A nanobody on an RNA-binding protein from Rhodospirillum rubrum: side-chain replacements at the interface

The surface covered by the binder is a patch of strand and loop on a small RNA-binding protein from Rhodospirillum rubrum. Its middle is the run Phe43, Pro44, Gly45 and Leu46, which is largely nonpolar. On one side lie Ala11, in a loop, and the acidic Glu62, on a strand. On the other lie the glycine loop of Gly28 and Gly29 and the end of the chain, Asn65 and Arg66. The patch therefore offers a greasy centre, one clear negative charge, and several backbone groups able to hydrogen-bond.

Target sequence: MCMAKVVLTKADGGRVEIGDVLEVRAEGGAVRVTTLFDEEHAFPGLAIGRVDLRSGVISLIEEQNR

The binder is a nanobody, a single antibody domain that makes contact mostly through three loops, CDR1, CDR2 and CDR3. Residues are numbered sequentially along each chain as shown.

Starting binder sequence: QVQLVESGGALVQPGGSLRLSCAASGFTISGSRVRWYRQAPGKEREWVAGMNLILGRASYEDSVKGRFTISRDDARNTVYLQMNSLKPEDTAVYYCNVHTSRNYWGQGTQVTVSS

Here is the predicted structure of the unmutated complex.
């Protein structure tokens, strides 16, 4: 119930959510998300923007595309 | 194995258009960040445009805004750079960079804008 989720907003305003997050790792210019269900998600060019501990929400933001 | 191949470079008159392609093989491009760079003779490579394919958000260097557009075709595992209203100063070798778990570079494609 108190599992973290990762969220990001696409250019069209669409929201992507990944629930049941076990680990979020930011390195090498990418963010990697591991879930309790053994799923791995990679987000090149994104960074951790905000971690809201009250809600358990981790928001990703875009790094520069340079 | 793993390869990026740019294509579409040509000689074109000022005001003309070209569409560059960056085709990937050996990995899937759709979950990546794609950037176009260019390098004119005697100059450093410079960033031109980029698109994070996860977000669908593109960004452009000021001198190409409104003239160049990045687009994608995930079924063909390819990204494009549509270049309109070409100017002599756009003459350069254009390179595609794709960032996944690693950074991949293509060999470049020559664009020459000259009368």
């Amino acid at each position: 119930m108190c599992m973290a989720k990762v969220v990001l907003t696409k250019a069209d305003g669409g929201r992507v959510e990944i629930g049941d997050v076990l680990e979020v790792r930011a390195e090498g210019g990418a963010v990697r998300v591991t879930t309790l269900f053994d799923e791995e998600h990679a987000f090149p060019g994104l960074a951790i923007g905000r971690v809201d501990l009250r809600s358990g929400v981790i928001s990703l933001i875009e790094e520069q595309n340079r | 194995q793993v390869q990026l191949v740019e294509s579409g470079g040509a000689l074109v008159q000022p005001g003309g258009s070209l569409r560059l392609s960056c085709a990937a093989s050996g990995f899937t491009i759709s979950g990546s960040r794609v950037r176009w760079y260019r390098q004119a003779p005697g100059k450093e490579r410079e960033w031109v445009a980029g698109m994070n394919l996860i977000l669908g958000r593109a960004s452009y260097e000021d001198s190409v805004k409104g003239r160049f557009t990045i687009s994608r075709d995930d079924a063909r595992n390819t990204v494009y750079l549509q270049m309109n209203s070409l100017k002599p100063e756009d003459t350069a070798v254009y390179y595609c960079n794709v960032h996944t778990s690693r950074n991949y570079w293509g060999q470049g494609t020559q664009v020459t804008v000259s009368s």

In the starting model, CDR1 supplied Arg33 and Arg35, which lay against the target's chain end. CDR2 supplied Asn52, Ile54, Leu55 and Arg57, the last in a salt bridge with target Glu62. CDR3 supplied His99, beside target Gly29 and Pro44, and the framework residue Trp47 lay against target Asn65 and Arg66. Each mutant below was compared with the best design so far, called the reference. Both the structures and the effects were computed from modelled interfaces; none was measured.

1. The first mutant carried two replacements, Gly31Phe in CDR1 and His99Glu in CDR3. Gly31 made only slight contact with target Pro44. The side chain of His99 hydrogen-bonded to the backbone of target Gly28, and it also lay against Gly29 and Pro44. Consider the pair together, which was predicted to worsen binding by a wide margin; the starting design remained the reference. The model could not place this mutant on the target with confidence, so no new contacts can be read. A negative charge beside glycine and proline has little to pair with, which may have contributed, but the two replacements were not separated.

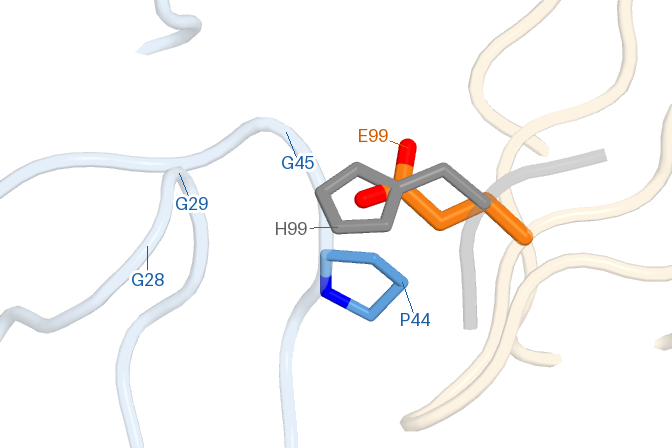
Close-up of His99Glu near target Gly28, Gly29, Pro44 and Gly45, with the old side chain in gray, the new one in orange and target residues in blue. In every panel, a dashed line is a polar contact in that particular model; only those that persist from model to model count as bonds in the text.

2. The next mutant tested Gly56Val in CDR2. Gly56 only grazed target Ala11 and had no side chain to offer. Incorporating Gly56Val was predicted to reduce affinity greatly, and the reference stayed as it was. No reliable placement came out of the model. Since so little contact was there to lose, the likelier trouble is the added bulk of valine where the loop had held a glycine.

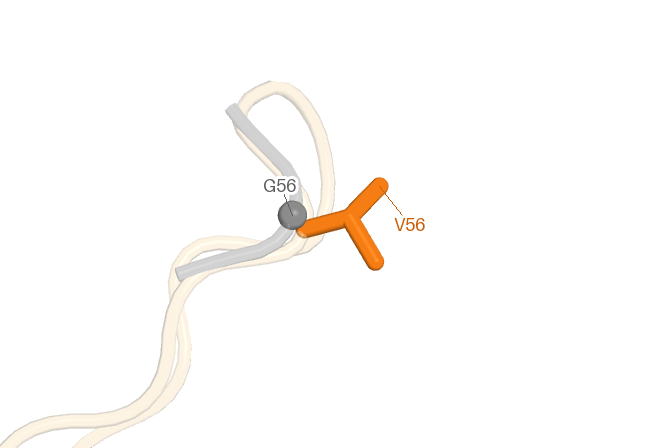
Close-up of Gly56Val, with no target residue close enough to be drawn.

3. Arg33Leu changed a CDR1 residue near the centre of the patch. Arg33 lay against target Gly45 and Asn65, and its side chain hydrogen-bonded to the backbone of Gln64. Arg33Leu was predicted to strengthen binding to the target, by a plain margin, and it was carried forward in the new reference. Leu33 now lay against target Pro44 and Asn65; the hydrogen bond to Gln64 was gone, as was Trp47's contact with Asn65. An uncharged, nonpolar side chain probably suits the proline better than arginine did, enough to outweigh those losses.

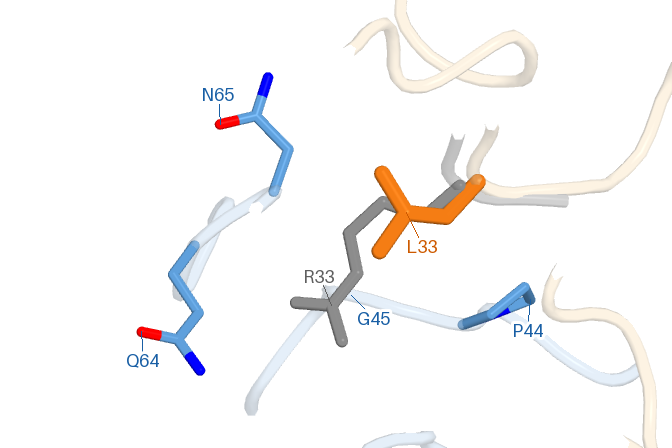
Close-up of Arg33Leu near target Pro44, Gly45, Gln64 and Asn65.

4. Two replacements came together here, Ser32Glu in CDR1 and Leu55Gly in CDR2. Ser32 had slight contact with target Pro44. Leu55 did more: its side chain lay against target Leu46 and Glu62, while its backbone hydrogen-bonded with the backbone of Ala11. Assuming the binder acquired both, the complex was predicted to be much less stable, so the reference did not change. The mutant had no dependable position on the target. Glycine strips away the whole nonpolar side chain that had met Leu46, a plausible cause, though the share due to Ser32Glu is unknown.

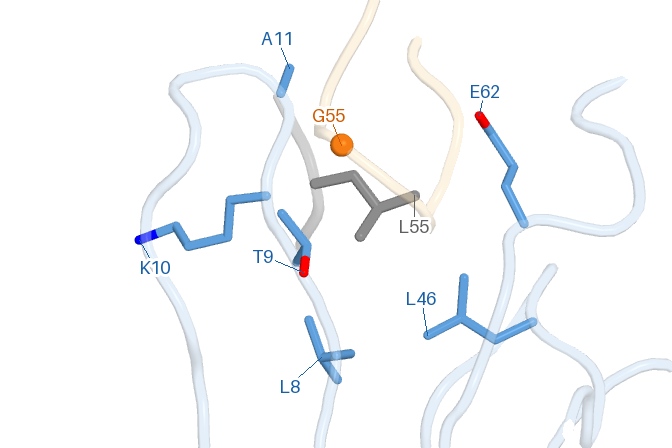
Close-up of Leu55Gly, laid onto the earlier design's pose, near target Leu8, Thr9, Lys10, Ala11, Leu46 and Glu62.

5. His99Phe returned to CDR3, this time alone. In the reference, His99 lay against target Gly29 and Pro44. Consider His99Phe, which was predicted to improve binding, again by a plain margin; it joined Leu33 in the new reference. Phe99 touched the same two target residues, Gly29 and Pro44. The list of contacts hardly changed, so the gain probably reflects their quality: a larger, wholly nonpolar ring against proline.

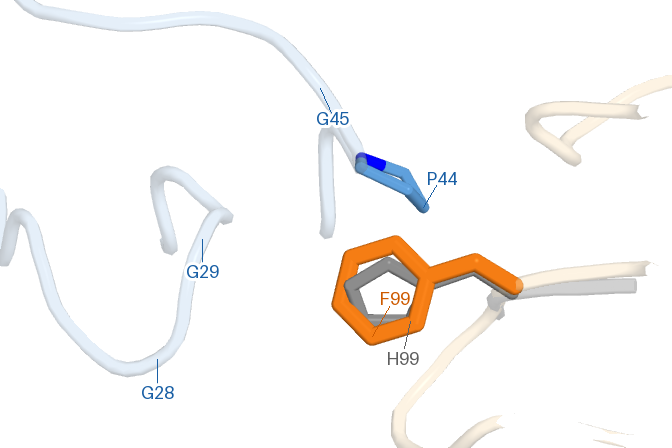
Close-up of His99Phe near target Gly28, Gly29, Pro44 and Gly45.

6. Arg35His altered the CDR1 residue facing the target's chain end. The side chain of Arg35 hydrogen-bonded to the backbone of target Arg66 and lay against that residue. Incorporating Arg35His was predicted to reduce affinity severely, and the reference was kept. The modelled complex was too uncertain to show what His35 touched. Histidine is shorter than arginine and may not have reached far enough to keep the contact with Arg66.

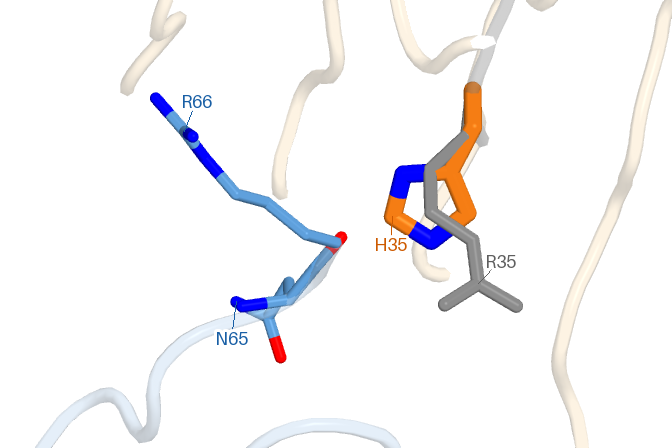
Close-up of Arg35His, laid onto the earlier design's pose, near target Asn65 and Arg66.

7. Phe99Leu kept the CDR3 position nonpolar but removed the ring. Phe99 had lain against target Gly29 and Pro44. Phe99Leu was predicted to weaken binding to the target, plainly though not drastically, and Phe99 was retained. Leu99 still met Pro44 but no longer Gly29. The smaller side chain probably covers less of this surface than the aromatic ring.

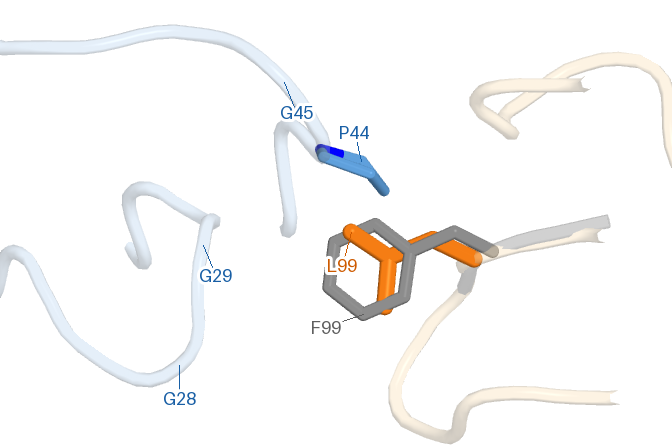
Close-up of Phe99Leu near target Gly28, Gly29, Pro44 and Gly45.

8. Leu55Phe placed an aromatic ring in CDR2. Leu55 lay against target Leu46 and Glu62, and its backbone was paired with that of Ala11. Assuming the binder acquired Leu55Phe, the complex was expected to be far less stable, and the reference was unchanged. The model settled on no trustworthy arrangement. Phenylalanine is as nonpolar as leucine but bulkier, so a lack of room is the likeliest explanation.

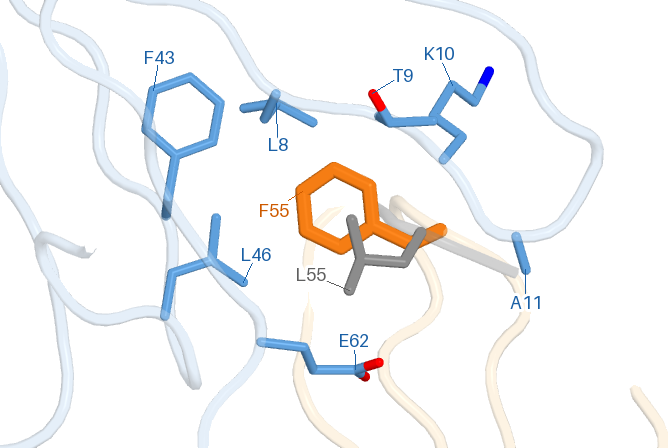
Close-up of Leu55Phe near target Leu8, Thr9, Lys10, Ala11, Phe43, Leu46 and Glu62.

9. This mutant paired Gly31Leu with Leu33His, both in CDR1. Gly31 made slight contact with target Pro44, and Leu33 lay against target Asn65. Consider the two together, which were predicted to worsen binding by a large amount; neither was kept. Once more, the binder could not be positioned convincingly. Leu33His puts a polar ring where a nonpolar side chain had been, and Gly31Leu adds bulk next to it; either could be at fault, and this mutant cannot tell them apart.

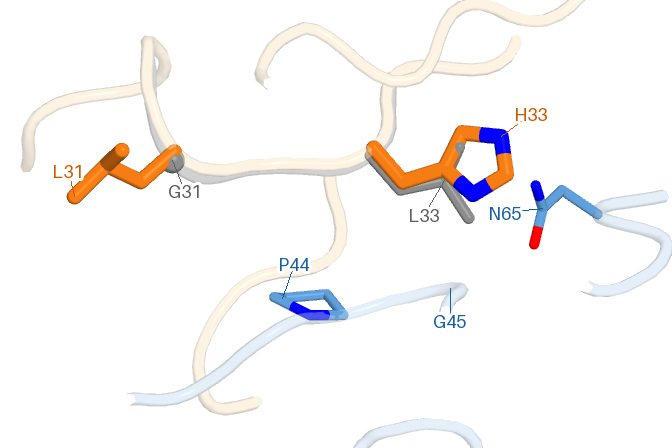
Close-up of Leu33His and Gly31Leu, laid onto the earlier design's pose, near target Pro44, Gly45 and Asn65.

10. Leu33Asn examined the same CDR1 position on its own. Leu33 lay against target Asn65. Incorporating Leu33Asn was predicted to reduce affinity greatly, and Leu33 stayed in the reference. Asn33 did form a hydrogen bond with target Asn65, so the partner was the same while the kind of contact had changed. That bond apparently did not repay the loss of a nonpolar side chain in this part of the interface.

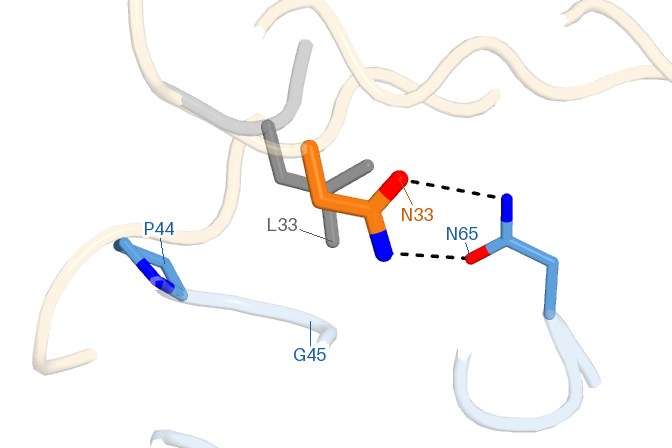
Close-up of Leu33Asn near target Pro44, Gly45 and Asn65.

11. Asn52Tyr in CDR2 was combined with Phe99Leu in CDR3. The side chain of Asn52 hydrogen-bonded to the backbone of target Pro44, and Phe99 lay against Gly29 and Pro44. Asn52Tyr with Phe99Leu was predicted to weaken binding to the target severely, and the reference held. No pose was certain enough to interpret. Phe99Leu alone had cost plainly less in mutant 7, so Asn52Tyr probably added to the damage, perhaps because the much larger tyrosine did not fit where asparagine had.

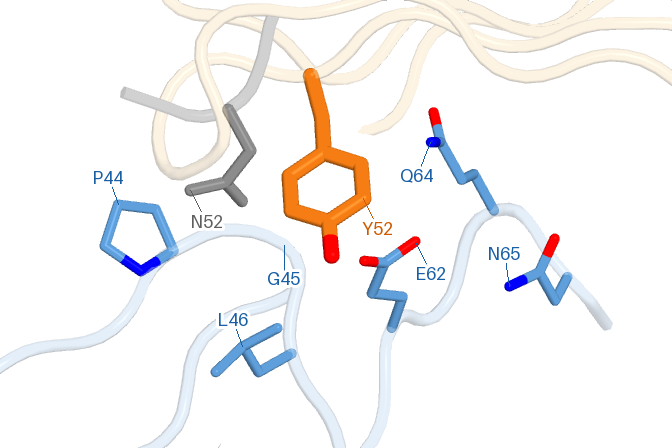
Close-up of Asn52Tyr near target Pro44, Gly45, Leu46, Glu62, Gln64 and Asn65.

12. Phe99Asp put a short, negatively charged side chain in CDR3. Phe99 had lain against target Gly29 and Pro44. Assuming the binder acquired Phe99Asp, the complex was predicted to be much less stable, and the replacement was dropped. Asp99 kept a contact with Pro44 but lost Gly29. A charge held against proline gains little there and gives up its contact with water, which probably explains much of the loss.

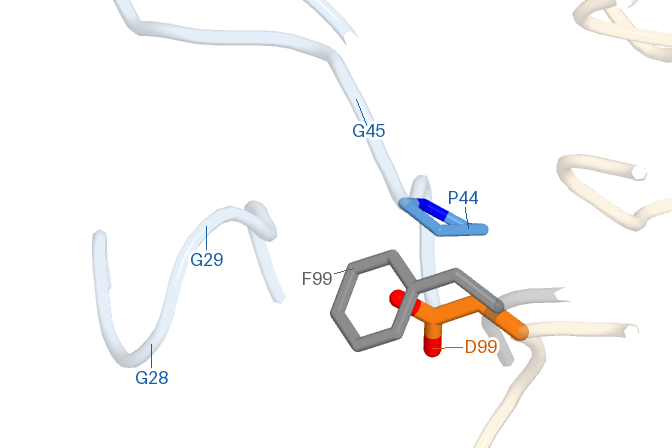
Close-up of Phe99Asp near target Gly28, Gly29, Pro44 and Gly45.

13. Phe99Asn made the same position polar without adding charge. The side chain replaced was again Phe99, resting on target Gly29 and Pro44. Consider Phe99Asn, which was predicted to worsen binding markedly, leaving the reference in place. Asn99 had only a faint contact with Pro44 and none with Gly29. Asparagine is small and polar, and so a poor substitute for a nonpolar ring.

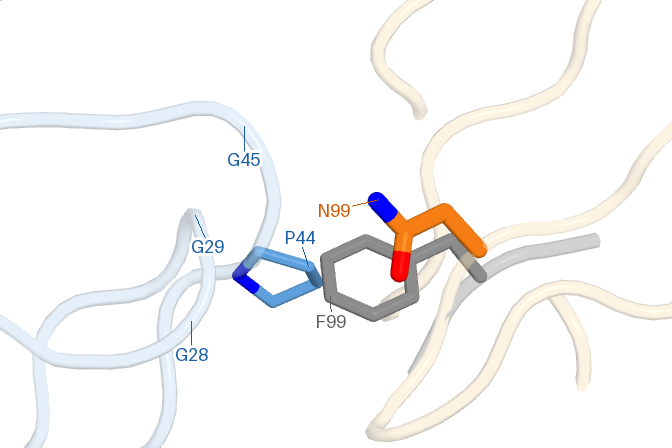
Close-up of Phe99Asn near target Gly28, Gly29, Pro44 and Gly45.

14. Two CDR2 replacements were made together, Asn52Gln and Leu55Val. The side chain of Asn52 hydrogen-bonded to the backbone of target Pro44. Leu55 lay against Leu46 and Glu62, with its backbone paired to that of Ala11. Incorporating both was predicted to boost affinity by a large margin, and both entered the new reference. Gln52 kept the hydrogen bond to Pro44 and also lay against Leu46. Val55 kept the backbone pairing and its earlier neighbours and gained target Lys10, while Leu33 now touched Pro44 as well. The longer glutamine and the compact, branched valine seem to fit this surface closely, but the gain belongs to the pair and cannot be divided.

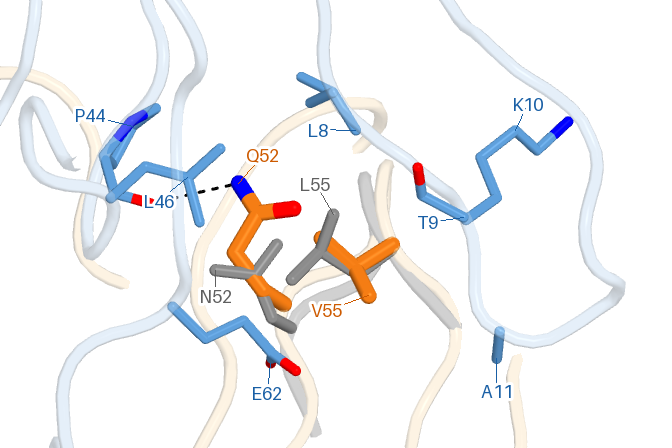
Close-up of Leu55Val and Asn52Gln near target Leu8, Thr9, Lys10, Ala11, Pro44, Leu46 and Glu62.

15. Thr100Arg introduced a long, positively charged side chain in CDR3. Thr100 made only slight contact with target Pro44. Thr100Arg was predicted to leave binding to the target about unchanged, and the reference kept its threonine. Arg100 had the same slight contact with Pro44. The position probably sits at the margin of the interface, where even a large change of side chain matters little.

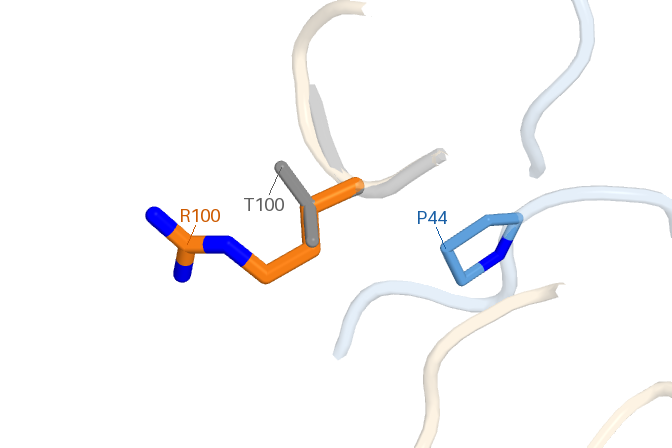
Close-up of Thr100Arg near target Pro44.

16. Arg35Gln revisited CDR1, swapping a charged side chain for a neutral, polar one. In this reference Arg35 had only light contact with target Asn65 and Arg66. Assuming the binder acquired Arg35Gln, the complex was predicted to be far less stable, and Arg35 was kept. Gln35 held no steady contact with the target. Its neighbours shifted too: Leu33 lost Pro44 and Asn65 and touched Gly45 instead, and Tyr37 no longer lay against Arg66. The light contacts of Arg35 do not account for so large a loss; it may be that arginine helps to hold the surrounding residues in place.

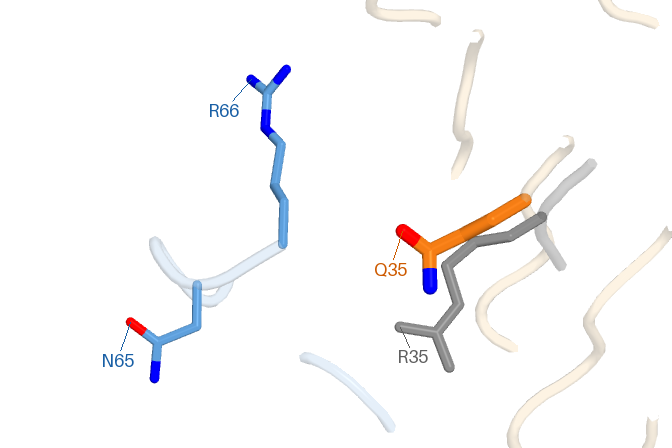
Close-up of Arg35Gln near target Asn65 and Arg66.

The best design overall was therefore the one reached with mutant 14, carrying Arg33Leu, His99Phe, Asn52Gln and Leu55Val. It was predicted to bind far better than the starting design, with a confidently modelled interface.

Final binder sequence: QVQLVESGGALVQPGGSLRLSCAASGFTISGSLVRWYRQAPGKEREWVAGMQLIVGRASYEDSVKGRFTISRDDARNTVYLQMNSLKPEDTAVYYCNVFTSRNYWGQGTQVTVSS

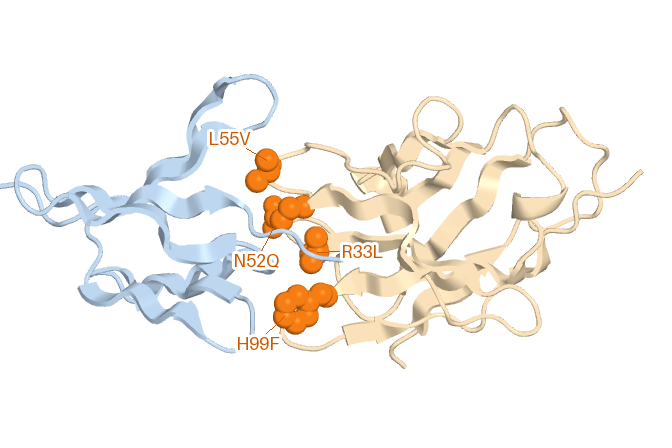
The whole final complex, with the target in pale blue, the binder in pale orange, and the side chains that differ from the start as orange spheres.

What the predictions favor on this target is a nonpolar centre framed by a few polar contacts. Position 99 in CDR3 faces target Gly29 and Pro44 and calls for a large aromatic side chain: phenylalanine was preferred to histidine and leucine, and far preferred to aspartate and asparagine. Position 33 in CDR1 faces Pro44 and Asn65 and favors leucine over arginine, and strongly over asparagine; histidine also did badly there, though only alongside another change.

In CDR2, position 55 favors a modest nonpolar side chain against target Lys10, Leu46 and Glu62. Phenylalanine appeared too big and glycine probably too little, while valine did well in company with Gln52. Position 52 seems to need a polar side chain that can hydrogen-bond to the backbone of Pro44, with glutamine promising but never tested alone. Arg57, never varied, kept its salt bridge with Glu62 and is sensibly left in place.

Arg35 is also best kept, since both histidine and glutamine were predicted to be very costly, even though its own contacts do not fully show why. The main things to avoid are polar or acidic side chains against Pro44 at position 99, and added bulk at Gly56. Bulk at Gly31 is suspect as well, but it was only ever tried with a second replacement. Position 100 appears tolerant, and so offers little to gain.